The target is a PIN domain-containing protein from Cyanobacteriota.

Target sequence: MSYLLDTNHCSYIINGNPQVTDTLKSSSSVTIGISIITYAELLYMTEKSALKSQNLGAVQVFLSDVDLYFIDEETAIIYSRLKSSVFNYFAPQEKSKRRNFSIENLGFSDHDLWIAATAIQHNLTLVSADSDFRRIHQVQPFPLESWV

Starting nanobody binder, numbered sequentially along the chain: EVQLVESGGGLVQPGGSLRLSCAASGFGFHRALYSWVRQAPGKGLEWIGRIDAKGNTEYNPSLKSLVTISRDNSKNTLYLQMNSLRAEDTATYYCARNRLFVEYYDPLGTDGLAYWGQGTTVTVSS

A model of the two together, with the target as the first chain:
Amino acid sequence: MSYLLDTNHCSYIINGNPQVTDTLKSSSSVTIGISIITYAELLYMTEKSALKSQNLGAVQVFLSDVDLYFIDEETAIIYSRLKSSVFNYFAPQEKSKRRNFSIENLGFSDHDLWIAATAIQHNLTLVSADSDFRRIHQVQPFPLESWV
Amino acid sequence: EVQLVESGGGLVQPGGSLRLSCAASGFGFHRALYSWVRQAPGKGLEWIGRIDAKGNTEYNPSLKSLVTISRDNSKNTLYLQMNSLRAEDTATYYCARNRLFVEYYDPLGTDGLAYWGQGTTVTVSS
Repeated sequence: MSYLLDTNHCSYIINGNPQVTDTLKSSSSVTIGISIITYAELLYMTEKSALKSQNLGAVQVFLSDVDLYFIDEETAIIYSRLKSSVFNYFAPQEKSKRRNFSIENLGFSDHDLWIAATAIQHNLTLVSADSDFRRIHQVQPFPLESWV
Repeated sequence: EVQLVESGGGLVQPGGSLRLSCAASGFGFHRALYSWVRQAPGKGLEWIGRIDAKGNTEYNPSLKSLVTISRDNSKNTLYLQMNSLRAEDTATYYCARNRLFVEYYDPLGTDGLAYWGQGTTVTVSS
């Protein structure tokens, strides 16, 4: 099984959360990865922390244990189609309301759409408890789990 | 589950040396940060030092000349080497895993520590 972790699941692993770490131990043939977007979010968390260099060291060691997925042209194509599908699914049907409607009105971040696009591109199971990924999943089904 | 178990405590004469061990179980020892903390009888917790995933150490300035922290990732074990022990070093010694991604903490405090061990007692007495 090949998984793509969200930022929270990475933080749980790094901090030794037993529920997430026990799920990993119970799986015999697991490949885990993160998108470049998730890596950026982890780096931002280290920048905010009181022990910046120590947290960065922990993130770097974690990264050596996981696959890192970059954004490329194929990712951009999938992202654009996904974003369009999400807009069409949730946007009002009345034309005057649609003209002024945006993805931001739904509370989605572009980070979530890029992460979902990465999972779709590489046929990975996205691991997240975030309701935004469940809402994207309603529009475009893709493998989605939560370990919490 | 993360569990930490200290060992190596006991009675030691003033001026002596002692090495404490902390055996860690659970996932991800090699990337975790750990601290040693002590509590003398009737006193509060005193942070001794920490060691990061890369092996870099930081120490309480008042104890820096007396202690050395190390780790052996192949054995999932932390060590606290103490030298030139004095009666005031009598305490229960704990290891604990540092919580990561904490924005604010007292660098000489214990607020950012989790998964504490049960402690091992060191008595320095002639």

Every structure and binding effect described here is computed, not measured.

The first design is F27Y+R31K+R50Y+E103D. The binder's F27 rests on target I13, T21 and L24, and its R50 on target L51. Its R31 touches target V61 and F62 and forms a salt bridge with D65, while its E103 pairs with target K48. Do these changes weaken predicted binding?

Result: Yes, greatly. No reliable pose emerges, so none of the four can be singled out.

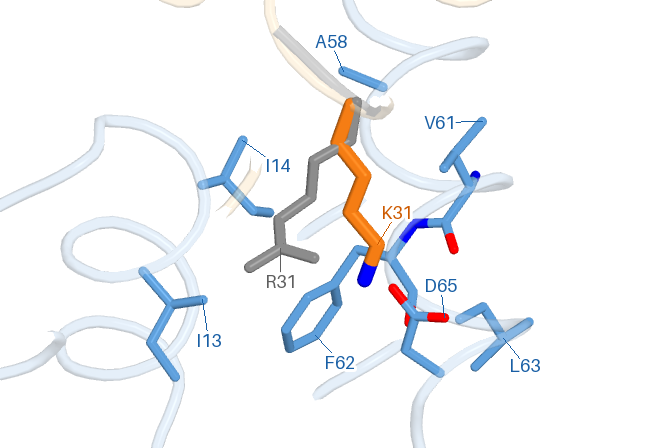
R31K overlaid on the earlier pose, with the old side chain gray, the new one orange and target residues, including V61, F62 and D65, blue. Here and below, any dashes link polar atoms that lie close in one sampled model; the text follows the consensus of the predictions, so the two can differ.

E103L alone replaces the binder glutamate that pairs with target K48. Is this variant a poorer predicted binder than the running best, still the starting design?

Result: Yes, it is predicted to be much poorer, and its placement is uncertain. A greasy side chain may suit this polar spot badly.

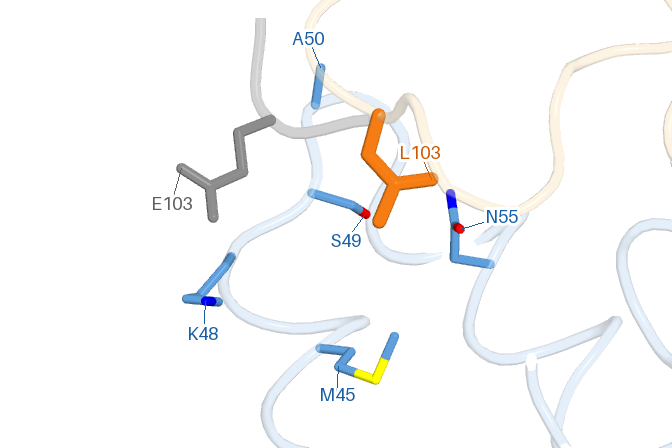
E103L overlaid on the earlier pose, near target K48, S49 and A50.

L33F+L100T+F101N+E103D alters binder L33, beside target Q54, and three CDR3 residues. L100 touches target I14, N55 and A58, F101 sits among target S11, I14, M45 and V59, and E103 pairs with target K48. What verdict would you give it?

Result: Unfavourable; predicted binding drops steeply, with no dependable pose. Losing two hydrophobic side chains is a plausible cause, though neither is tested alone here.

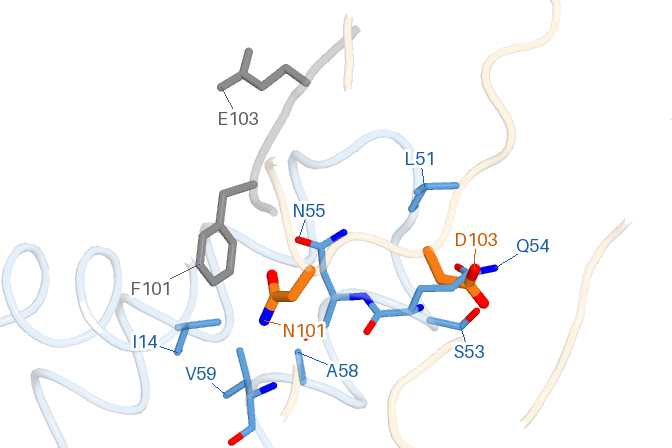
F101N+E103D overlaid on the earlier pose, with target I14, N55 and V59.

V102F enlarges a binder residue whose backbone hydrogen-bonds to that of target A50. Is the variant predicted to bind worse than the running best?

Result: Yes, far worse. There is no trustworthy pose to inspect, but a bulky ring may be hard to fit where the two backbones meet.

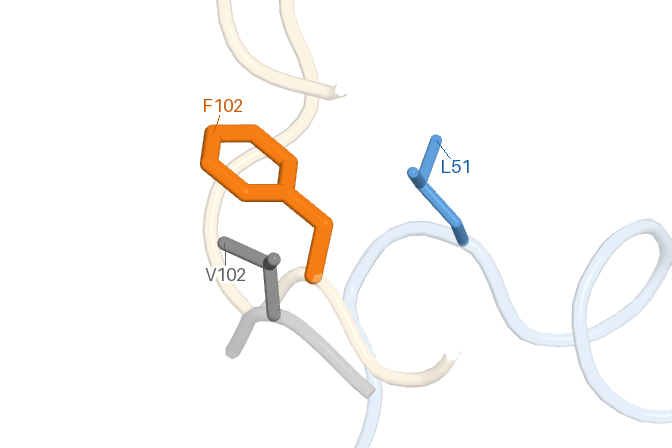
V102F beside target L51.

K54L+G55S changes two neighbours in CDR2. The binder's K54 lies against target G57, while its G55 has no lasting contact. If we make these changes, do we lose predicted affinity?

Result: No, we gain it, and this becomes the running best. L54 still covers target G57, S55 stays free of steady contacts, and binder F101 now also presses on target N55. Leucine may cover the helix at that glycine better than charged lysine, but either change could be responsible.

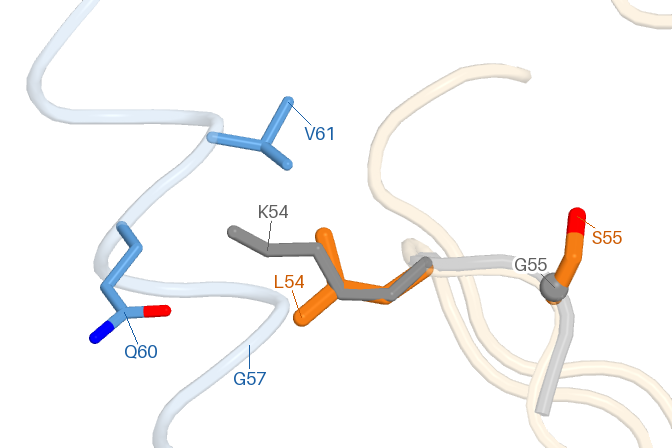
K54L+G55S with target G57, Q60 and V61.

R31F swaps out the CDR1 arginine that touches target V61 and F62 and pairs with D65. Is this variant predicted to bind more tightly than the running best?

Result: Yes, much more tightly, and the change is carried forward. F31 contacts target I13, I14, A58, V61 and F62. Covering this hydrophobic patch apparently outweighs losing both the salt bridge and a hydrogen bond from binder E58 to target Q54.

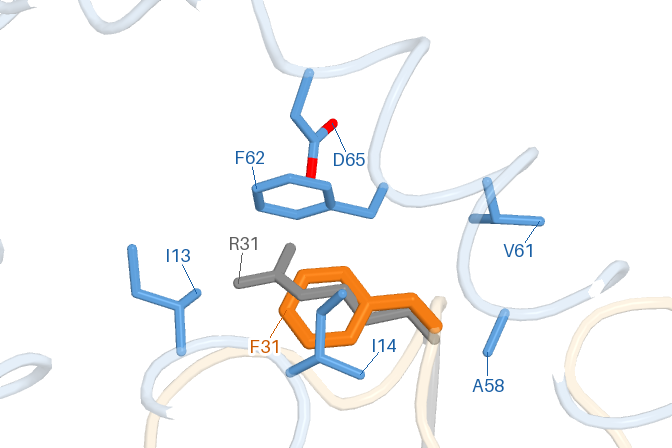
R31F among target I13, I14, A58, V61, F62 and D65.

L33I+F101V changes binder L33, next to target Q54, and shrinks binder F101, which touches target S11, I14, M45 and V59. Does it weaken predicted binding?

Result: Yes, severely. I33 keeps target Q54 and adds A58, but V101 only grazes target S49 and N55. The loop also loses its backbone bonds to target N55 and A50 and its salt bridge to K48, suggesting that the ring anchors this stretch of CDR3.

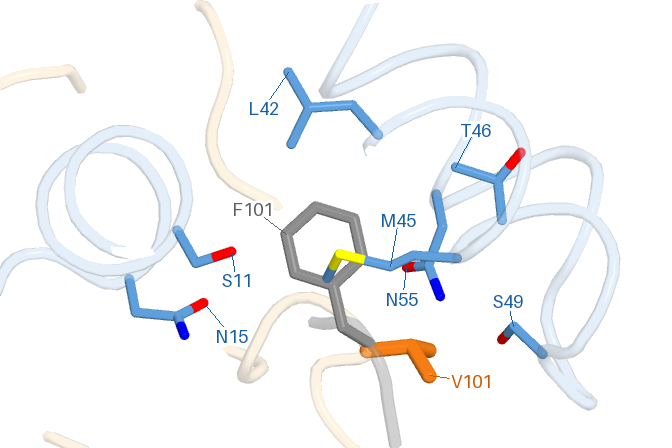
F101V with target S11, M45, S49 and N55.

F31V+E58A+V102L+Y105G removes the binder's rings from the hydrophobic patch (F31) and from target A50 and L51 (Y105). It also changes binder E58, which brushes target Q54, and V102, backbone-bonded to target A50. Is this a poorer predicted binder than the running best?

Result: Yes, a far poorer one. V31 reaches only target V61 and F62, G105 scarcely meets target A50, and binder A58 has no steady contact. L102 keeps the backbone bond. Lost aromatic packing is the likeliest explanation.

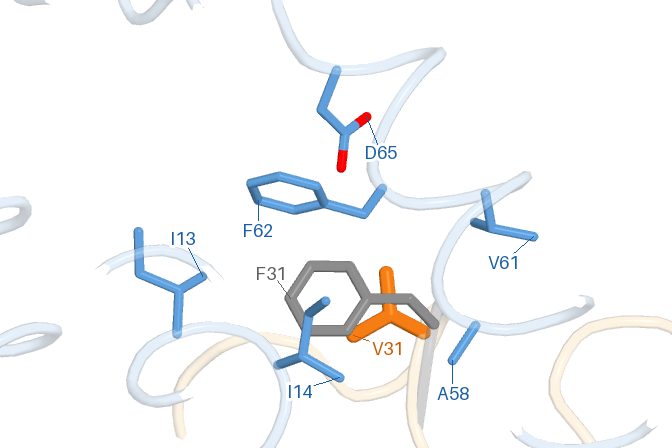
F31V facing target I13, I14, V61 and F62.

D52Y+Y115T replaces binder D52, which leans on target Q54, and Y115, which hydrogen-bonds to the backbone of target G16. What is your verdict?

Result: Unfavourable; computed binding falls sharply. Y52 still meets target Q54, but T115 loses contact. Binder A53 and L54 gain some packing, while F31, L33 and R50 lose some. The missing hydrogen bond, a shifted fit or both may be to blame.

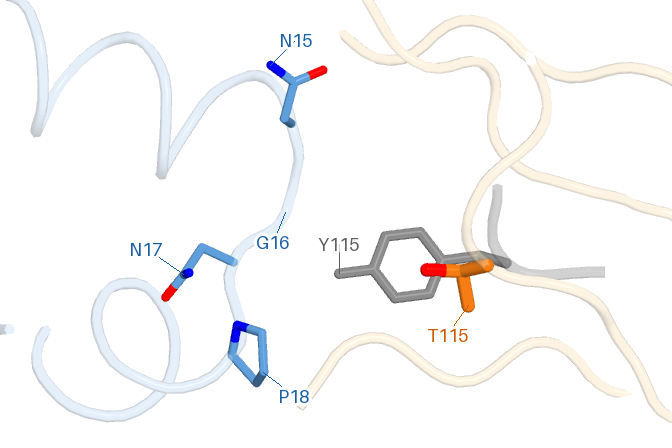
Y115T near target N15, G16, N17 and P18.

F31Y+F101M adds a hydroxyl to the binder ring on the hydrophobic patch and replaces the ring beside target M45 and V59 with a flexible chain. Is it predicted to bind worse than the running best?

Result: Yes, much worse. Y31 hydrogen-bonds to target D65 but leaves I14 and A58. M101 gains target L42 and T46 but leaves S11 and I14, and binder V102 loses its backbone bond to target A50. Both positions give up target I14, which may matter more than their new contacts.

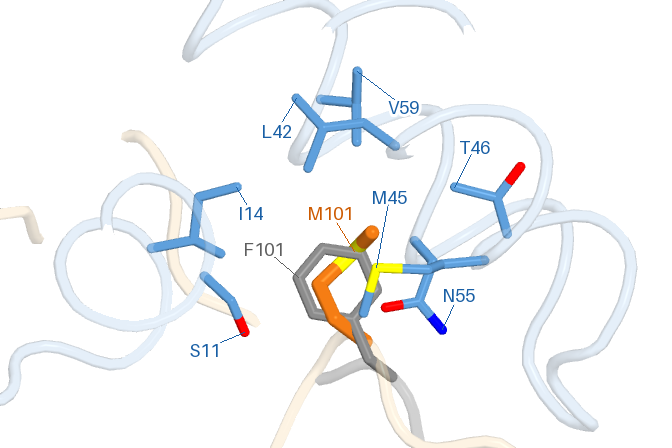
F101M among target I14, L42, M45, T46 and V59.

F31L+R50K+A53V+F101L turns those same two rings into leucines and changes binder R50, on target L51, and A53, on target V61. Do we lose predicted affinity?

Result: Yes, a great deal, and the binder cannot be placed with confidence. Leucine may fill the aromatic sites too poorly, although the other changes could contribute.

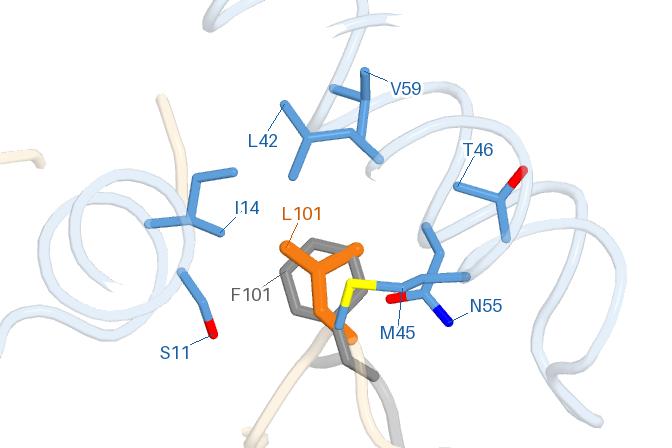
F101L with target S11, I14, M45 and V59.

L100Y enlarges a binder residue that touches target I14 and N55 and bonds through its backbone to N15. Is the variant predicted to bind more tightly than the running best?

Result: No; modelled binding is weaker. Y100 keeps those contacts and adds target A58, which binder F31 loses, while binder E58 regains its bond to target Q54. The two rings may compete for space, but the contacts do not settle it.

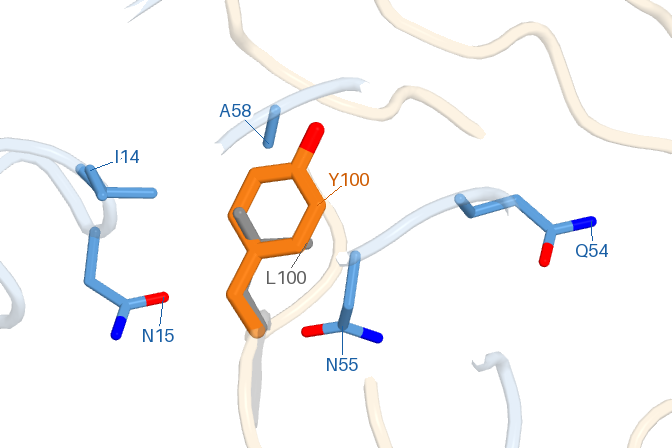
L100Y beside target I14, N15, N55 and A58.

G26D+L33I+R99Q+V102L changes four binder residues: G26 has no steady contact, L33 touches target Q54, R99 skims target N15, and V102 shares a backbone bond with target A50. Does it weaken predicted binding?

Result: No, it strengthens it, and all four changes join the running best. Their contacts stay as before, while binder F27 gains target K25. That small difference does not reveal which change helps.

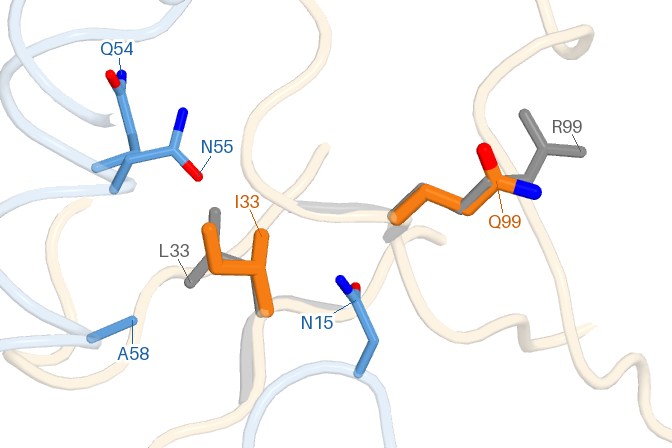
L33I+R99Q with target N15, Q54, N55 and A58.

A53Y+L100N+Y105V+Y115S enlarges binder A53, on target V61. It also replaces the binder side chains touching target I14 and N55 (L100), L51 (Y105) and G16 (Y115). Is this a poorer predicted binder than the running best?

Result: Yes, by a wide margin. Y53 adds target G57 and A58 and a hydrogen bond to the Q54 backbone. However, N100 keeps only its backbone bond, and V105 and S115 lose steady contact. These scattered losses probably outweigh the local gain.

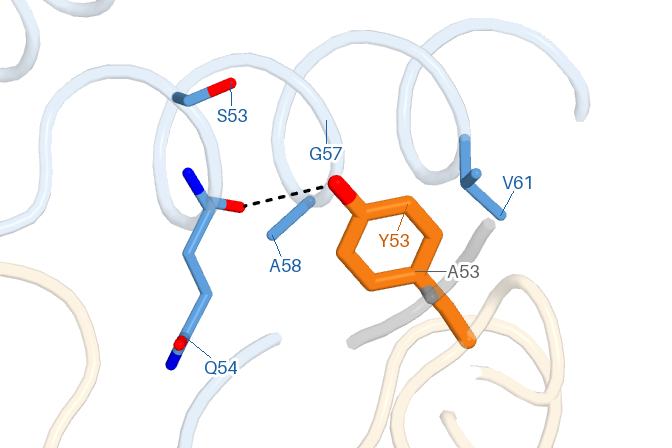
A53Y against target Q54, G57, A58 and V61.

E103N removes the binder charge that pairs with target K48. What verdict would you give it?

Result: Neutral; predicted binding is flat, and the running best stays. N103 only brushes target K48, S49 and A50, so the salt bridge seems dispensable in this design.

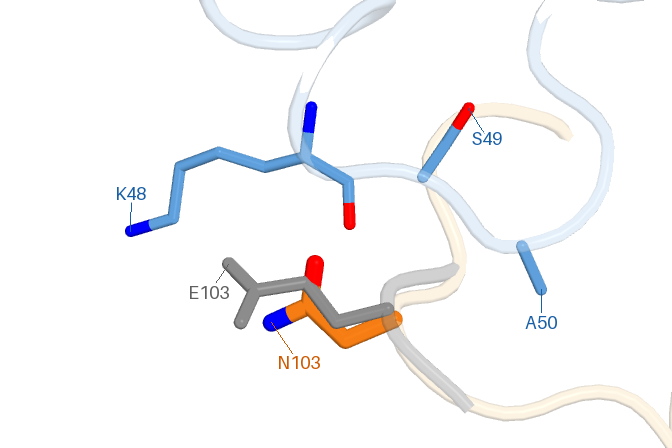
E103N near target K48, S49 and A50.

E103T replaces the same partner of target K48 with a small, branched polar residue. Is it predicted to bind worse than the running best?

Result: No, they are comparable, and E103 is retained. T103 touches target K48 without a salt bridge. Polarity may matter more than charge here, though leucine was tried in an earlier background.

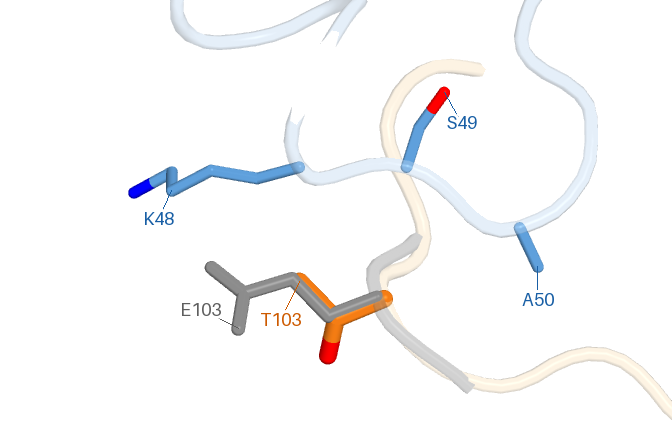
E103T near target K48, S49 and A50.

The overall best carries G26D+R31F+L33I+K54L+G55S+R99Q+V102L. It has a confidently modelled interface and is predicted to bind far better than the start.

Final binder: EVQLVESGGGLVQPGGSLRLSCAASDFGFHFAIYSWVRQAPGKGLEWIGRIDALSNTEYNPSLKSLVTISRDNSKNTLYLQMNSLRAEDTATYYCARNQLFLEYYDPLGTDGLAYWGQGTTVTVSS

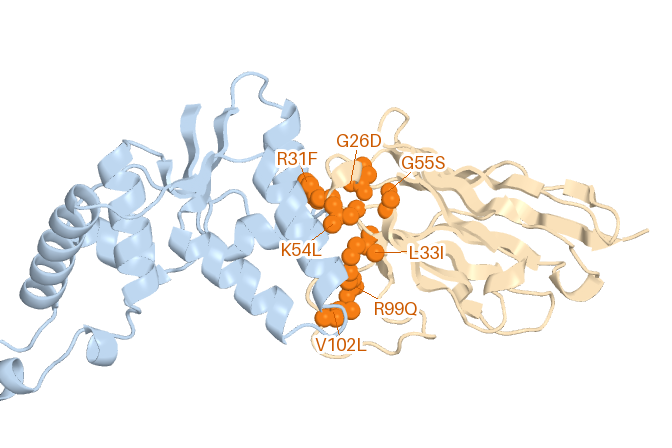
The final complex, with the target pale blue, the binder pale orange and side chains that differ from the start as orange spheres.

Against this target, the predictions favour two phenylalanines on the binder. F31 covers the target's I13, I14, A58, V61 and F62 patch, and is the only change shown to help alone. F101 sits among target S11, I14, M45 and V59. Every design replacing either ring fares much worse, though always with several changes at once.

Around these, the predictions favour leucine over tyrosine at binder position 100, and valine or leucine over phenylalanine at 102, with CDR3's backbone bonds to target N15, N55 and A50 intact. Position 103 accepts glutamate, asparagine or threonine, but leucine looks best avoided. Binder Y105 and Y115 appear worth keeping, and K54L+G55S and G26D+L33I+R99Q+V102L are supported as groups. Overall, well-fitted hydrophobic contacts seem to count for more than salt bridges to target D65 or K48.